# Reading a minibinder interface on catechol 2,3-dioxygenase

The surface covered on this target, catechol 2,3-dioxygenase from *Arboricoccus pini*, runs from a pair of arginines across strands and loops to a short helix near the C terminus. The binder is an 87-residue helical minibinder. Every structure and binding outcome here comes from prediction, and none has been measured.

Target: MSLVVADFDHLVLNVTDVEASARWYEDVLGMRREEFQGGDGPRLALKFGRRKINLRPADASQKDWFTASEARPGSADLCFLTSTSPAEVMTHLRTLGVSIEAGPTKKQGALGTLDSIYCRDPDGSLIEIASYAGHPVVRR

Starting binder: GKSREEIIKEAIEDIDIDINDTYILLVELGKIASEEDEDKLAEEYAKVKKLQRELRKNPDDLEKLEKLRKEIKELKKKAEKVKKKYQ

A model of the two together, with the target as the first chain:
């Protein structure tokens, strides 16, 4: 028997302040918030493309919301794709007052080389904003 | 029936999916397609992105929303046809 997964569906992100994180991801990364019902009542997700991130409050118990053994806010290292050029990404972040931690720098992505720019979310998680290097759809 | 707000939300989600799917398809095509075909598709994609930015400034514009939805769907189909040309 061989198990093969089809796709990545969603991530659970542990955060100190669900509303603050939701606004940050909406404003900075253009994600869309959506409420959904969990076992412990209403929960909040951020949708983008065919994916979502469920925002888990760090003070939720494992009984109420089962999650990773280490649920510390700020421990994520996430890469999100954009067709926005690196120069435009940097302008966007500066306009919003988001510090650029590193980049542009070349990194290896799932489909090839990325131009990556790094920042931090409200809890200090590392956020990589990346476009496929040299591709004409990105060049403007 | 559905409210105006529900119609707009569903259209925005459909557009987001198709824009993101099309980006990935164009990246994949860049490995196999001619520079001419890549450049034509990239130029059309840029027009779709411009329309999306305009719509964000006036999100209740149903005519522009439907135009964007149709244009990105057509571009995605065009990119698939180009992909078949090289397979």
């Amino acid at each position: 028997m061989s198990l093969v997964v089809a796709d990545f569906d969603h991530l659970v992100l542990n955060v100190t302040d669900v509303e603050a994180s939701a606004r940050w991801y909406e404003d900075v990364l253009g994600m869309r918030r959506e409420e959904f019902q969990g076992g412990d009542g209403p929960r909040l997700a951020l949708k983008f493309g065919r994916r979502k991130i469920n925002l888990r409050p760090a003070d939720a118990s494992q009984k109420d919301w089962f999650t990773a053994s280490e649920a510390r806010p700020g421990s994520a290292d996430l890469c999100f794709l954009t067709s926005t050029s690196p120069a435009e990404v940097m302008t966007h972040l500066r306009t919003l007052g988001v510090s650029i931690e590193a980049g542009p720098t070349k990194k290896q992505g799932a489909l090839g080389t990325l131009d990556s720019i790094y920042c931090r979310d409200p809890d200090g998680s590392l956020i990589e904003i990346a476009s496929y290097a040299g591709h004409p759809v990105v060049r403007r | 029936g559905k409210s105006r707000e529900e119609i707009i939300k569903e259209a925005i989600e459909d557009i987001d999916i198709d824009i993101n799917d099309t980006y990935i398809l164009l990246v994949e095509l860049g490995k196999i397609a001619s520079e001419e075909d890549e450049d034509k598709l990239a130029e059309e994609y840029a027009k779709v992105k411009k329309l999306q930015r305009e719509l964000r400034k006036n999100p209740d514009d149903l005519e522009k929303l439907e135009k964007l939805r149709k244009e990105i769907k057509e571009l995605k189909k065009k990119a698939e046809k180009v992909k078949k040309k090289y397979q």

Binder helix 1 stretches from target R32 and R50 to L111, Y132 and H135. Helix 2 lies against target S83, P136 and V137. Each variant is compared with the baseline, the best design so far. Edits always refer to the binder.

## 1. D16E and Y23F

Per the model, D16E with Y23F probably lowers affinity sharply. On helix 1, E16 keeps the salt bridge to target R32. F23 lacks tyrosine's hydroxyl, so it loses the hydrogen bonds to the backbone of target T82 and Y132, along with contact with V138. That is a plausible cause, though the edits are not separated.

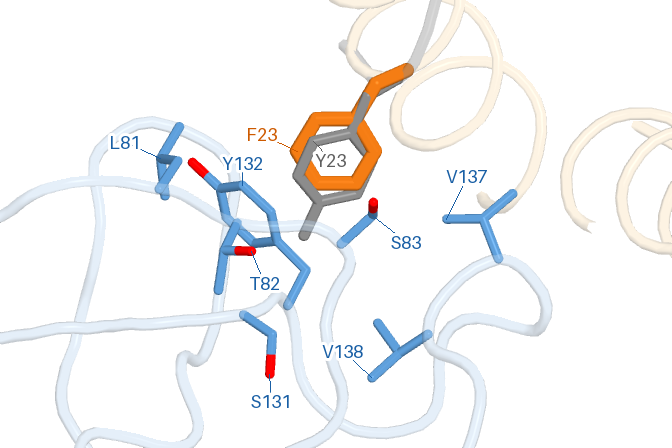
Y23F near target T82, Y132 and V138, with the old side chain gray, the new one orange and target residues blue. Each close-up shows one of several predicted models, with close polar atoms joined by dashes; a bond that most other predictions lack is treated as absent in the text.

## 2. I17L and N20P

The I17L, N20P variant is predicted to bind better and becomes the baseline. These helix 1 positions keep their partners, target R50 and G49 respectively. Elsewhere, binder I12 reaches target R32 and Y45 gains a hydrogen bond to S83, while D16 loses its bond to G49. Proline may subtly reseat the helix, but neither edit earns the credit alone.

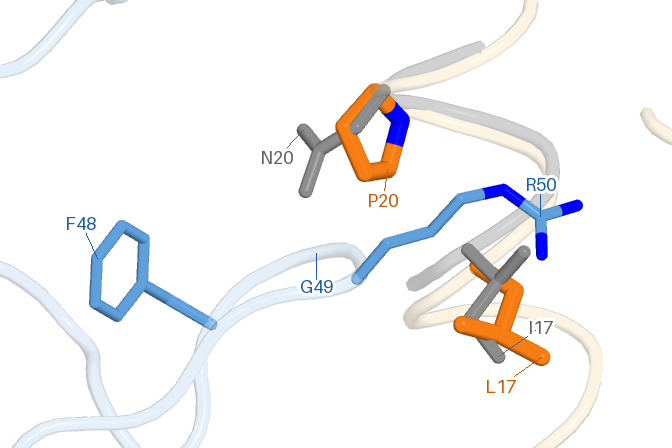
I17L and N20P beside target F48, G49 and R50.

## 3. Y23F and K31P

Carrying Y23F and K31P, the binder is greatly impaired in predicted binding, and the model cannot place it reliably. In the baseline, Y23 hydrogen-bonds to the backbone of target T82 and Y132, and K31 to that of L111. Neither replacement side chain can donate such a bond, and proline may also distort helix 1.

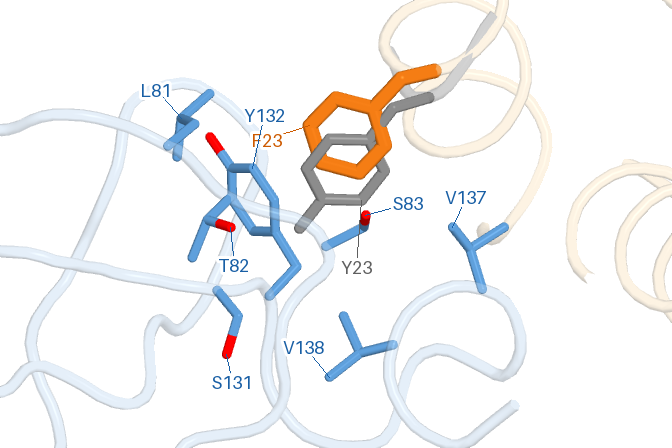
Y23F with target T82, S83, Y132 and V137.

## 4. I24Y and A42Q

Modelled with the target, the I24Y, A42Q variant seems a much weaker binder. Y24 rests against target L81, which isoleucine only grazed. On helix 2, Q42 still meets target P136 and V137, but binder E38 loses its hold on H135 and P136. The longer glutamine may crowd this close approach.

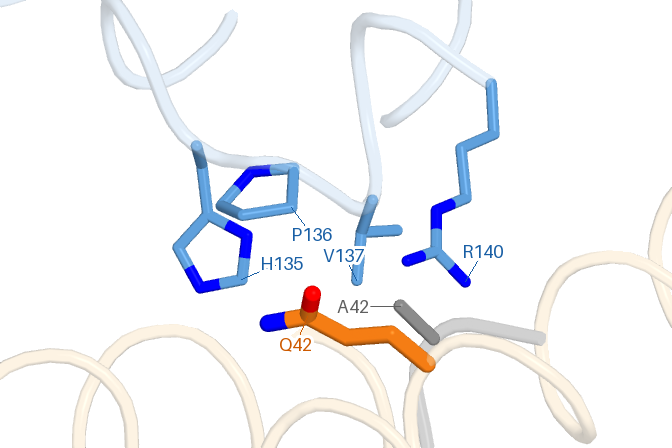
A42Q facing target H135, P136 and V137.

## 5. E38D and A46L

With E38D and A46L engineered in, the target is expected to find the binder an essentially unchanged partner, so the baseline stays. The shorter D38 gives up the hydrogen bond to target H135 and hardly reaches P136. L46 gains contact with target V137 and R139, while binder A42 leaves V137. These helix 2 changes may cancel.

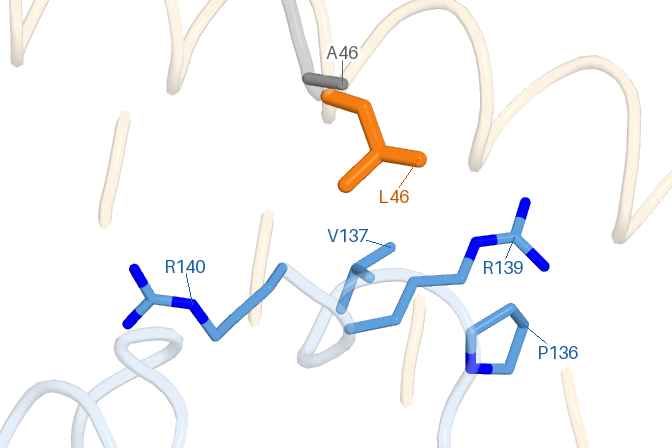
A46L among target V137, R139 and R140.

## 6. D16L, E38T and K76D

Per the model, D16L, E38T and K76D probably cost a great deal of affinity. Leucine cannot form the salt bridge to target R32, and binder I12 and L17 also lose their arginine contacts. T38 retains target P136 but not H135. On helix 3, D76 removes a like charge near target R50 without forming a lasting contact. Losing the R32 bridge is a likely contributor.

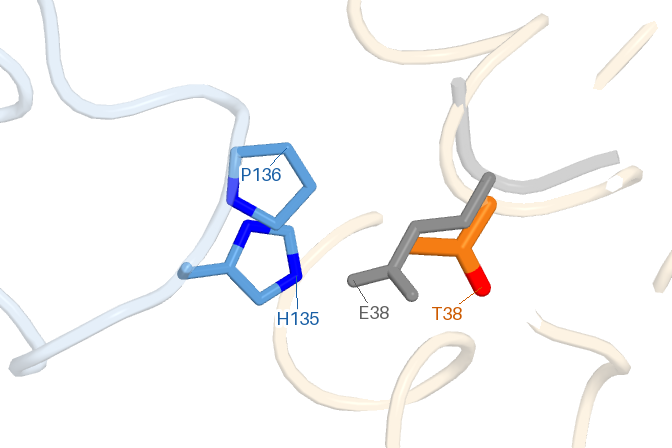
E38T beside target H135 and P136.

## 7. D16E, L17V and Y23F

The D16E, L17V, Y23F variant is computed to bind worse and is dropped. E16 preserves the salt bridge to target R32 but fits less closely against it, and V17 still touches R50. F23 again lacks the bonds to target T82 and Y132, suggesting that the ring alone cannot do tyrosine's job.

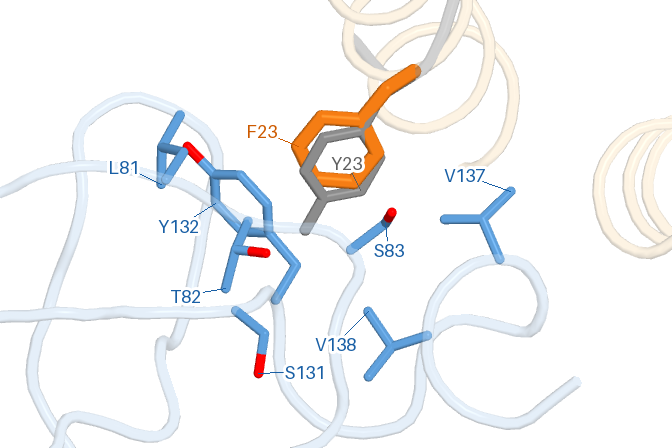
Y23F against target T82, Y132 and V137.

## 8. I24M and K49R

Carrying I24M and K49R, the binder is heavily impaired in modelled binding. M24 gains contact with target L81. On helix 2, K49 hydrogen-bonds to the backbone of target S83, V137 and R140, whereas R49 only brushes S83 and T84. Binder Y23 also loses V138. The charge is conserved, so lysine's compact tip may fit where arginine's broad one cannot.

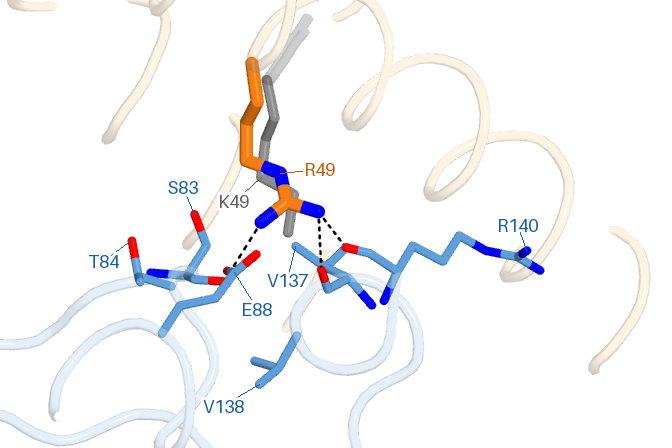
K49R near target S83, T84, V137 and R140.

## 9. D21E, V27L and Q52F

In the modelled complex, the D21E, V27L, Q52F variant appears far weaker. E21 keeps the salt bridge to target R50. On helix 1, L27 holds target Y132 and H135 but loses L111, and binder D16 sits less snugly on R32. Position 52 makes no lasting contact either way. These modest shifts do not readily explain so large a drop.

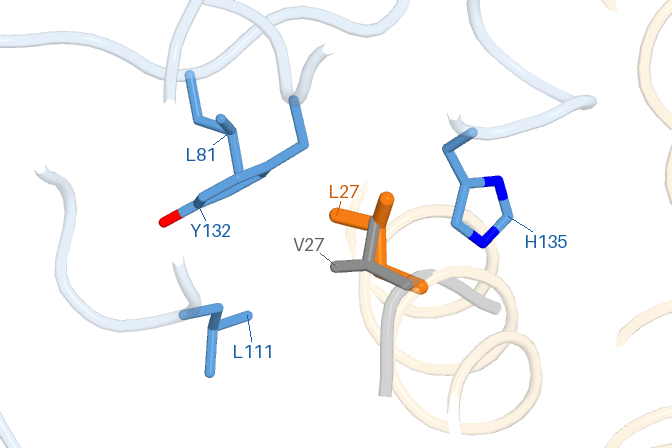
V27L among target L111, Y132 and H135.

## 10. L17N and E38N

Given L17N and E38N, the binder is predicted to be neither a tighter nor a looser partner, and the baseline stands. N17 still lies against target R50. N38 loses the bond to H135, and binder Y45 loses its bond to S83. New contacts may compensate, including a salt bridge from binder D39 to target R140.

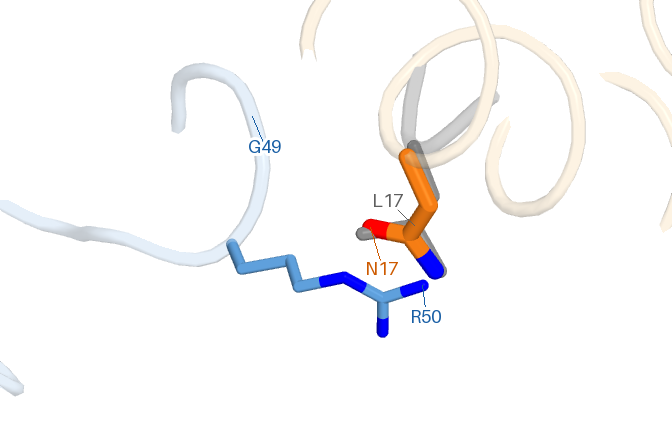
L17N next to target G49 and R50.

## 11. L26M and E28N

Per the model, L26M with E28N probably leaves affinity about the same, and neither is retained. M26 keeps leucine's contact with target V137 and its bond to H135, which uses the binder's backbone and so needs no particular side chain. Position 28 merely skims target L111 before and after.

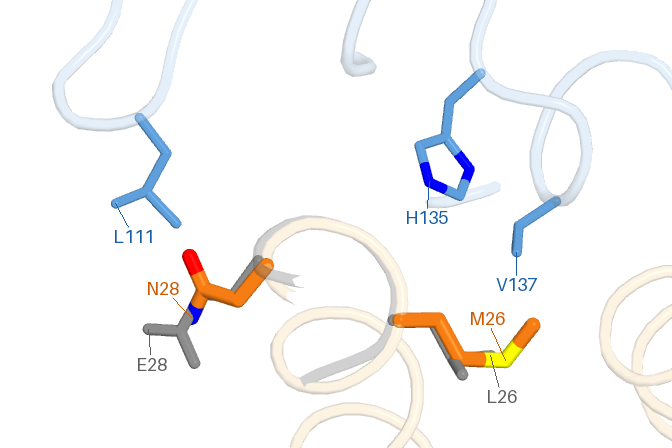
L26M and E28N near target L111, H135 and V137.

## 12. L17V, Y23F and E38F

The L17V, Y23F, E38F variant is predicted to bind far worse and is discarded. No trustworthy complex emerges, so new contacts cannot be read. The edits remove the groups that bond to target T82, Y132 and H135 and shrink the side chain facing R50, but their shares of the loss are unknown.

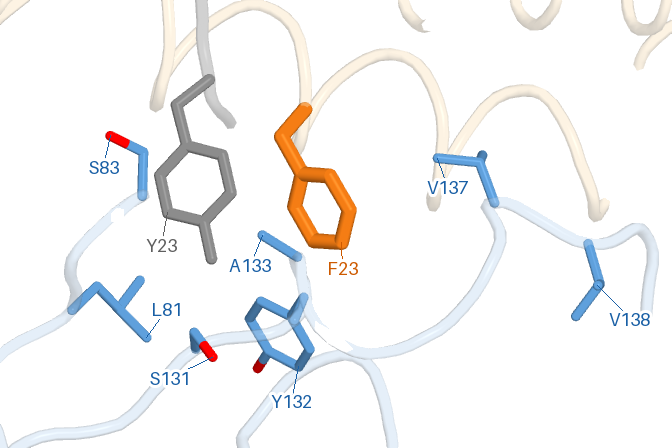
Y23F with target S83, Y132 and V137.

## 13. V27L, A42Y and K49I

Carrying V27L, A42Y and K49I, the binder is severely impaired in computed binding, and its placement is uncertain. Isoleucine cannot reproduce lysine's hydrogen bonds to the target backbone. Tyrosine may be too large where A42 meets target P136 and V137, and leucine may fit poorly beside L111.

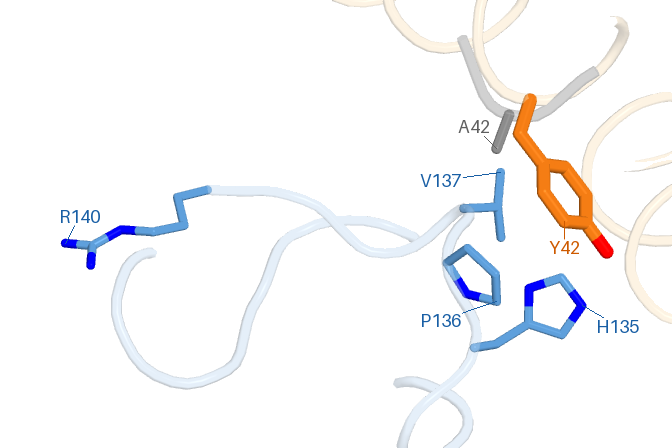
A42Y by target P136, V137 and R140.

## 14. E38F, D39N and Y45D

As modelled, the E38F, D39N, Y45D variant looks much weaker. F38 leaves target H135 and P136, N39 loses a marginal approach to P136 and R140, and D45 abandons S83 and V137. Binder A42 and K49 lose contacts too. Replacing a ring with a short acid beside nonpolar V137 plausibly helps loosen helix 2.

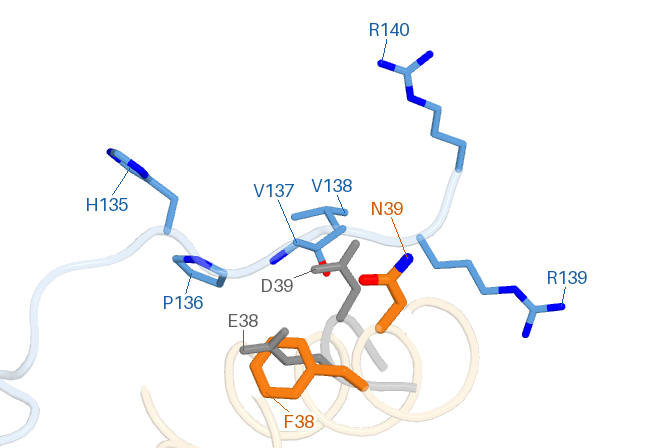
E38F and D39N near target H135, P136 and R140.

## 15. L17F, E38V and Y45F

With L17F, E38V and Y45F built in, the target is predicted to find the binder a tighter partner, making this the baseline. F17 spans target G49 as well as R50. V38 keeps P136 and F45 keeps V137, although their hydrogen bonds to H135 and S83 disappear. Binder I24, E43 and R56 gain contacts with target L111, R140 and G30 respectively. Nonpolar fit may outweigh the lost bonds, though no edit is isolated.

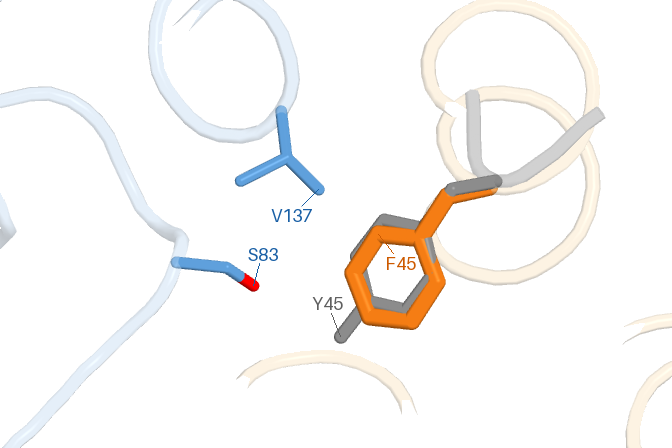
Y45F beside target S83 and V137.

## 16. F17V and Y23F

Per the model, F17V with Y23F probably lowers affinity, so the baseline holds. The smaller V17 keeps target R50 but loses G49, which binder P20 now touches. F23 once more forfeits the bonds to target T82 and Y132. Every variant containing Y23F scores below its baseline, which implicates the hydroxyl, although that edit never appears alone.

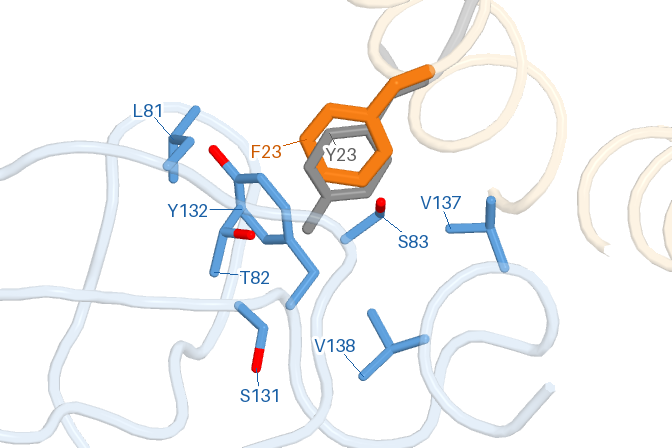
Y23F facing target T82, Y132 and V138.

## The resulting design

Variant 15 is the best overall. It differs from the start by I17F, N20P, E38V and Y45F, has a confidently modelled interface and is predicted to bind better.

Final binder: GKSREEIIKEAIEDIDFDIPDTYILLVELGKIASEEDVDKLAEEFAKVKKLQRELRKNPDDLEKLEKLRKEIKELKKKAEKVKKKYQ

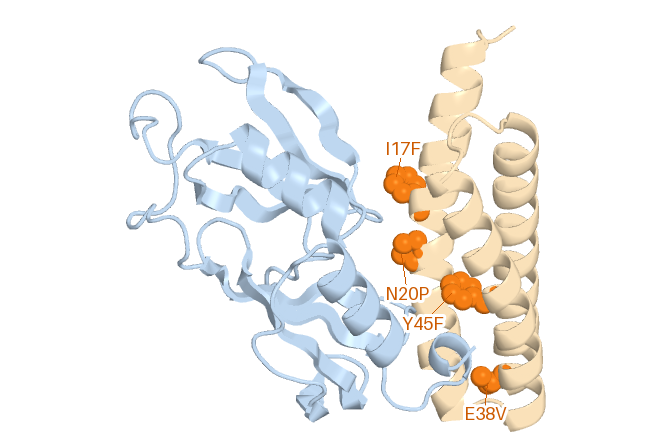
The final complex, with the target pale blue, the binder pale orange and side chains changed from the start as orange spheres.

## What this target wants

The predictions favor hydrogen-bond donors that reach the target's backbone: binder Y23 for T82 and Y132, K31 for L111, and K49 for S83, V137 and R140. They also favor acids at binder 16 and 21, paired with target R32 and R50.

Around these, the preferred design offers nonpolar surfaces: F17 and P20 by the target's G49–R50 loop, I24 and V27 on L111, and L26, V38, A42 and F45 along P136 and V137. Positions 17 and 38 accept varied side chains, and the hydrogen bonds from 38 and 45 appear dispensable.

The predictions argue against removing the hydroxyl at 23 or the acid at 16, replacing K49, enlarging 24, 27 or 42, and placing proline at 31 or aspartate at 45. Because all these edits come in combinations, each warning remains an inference.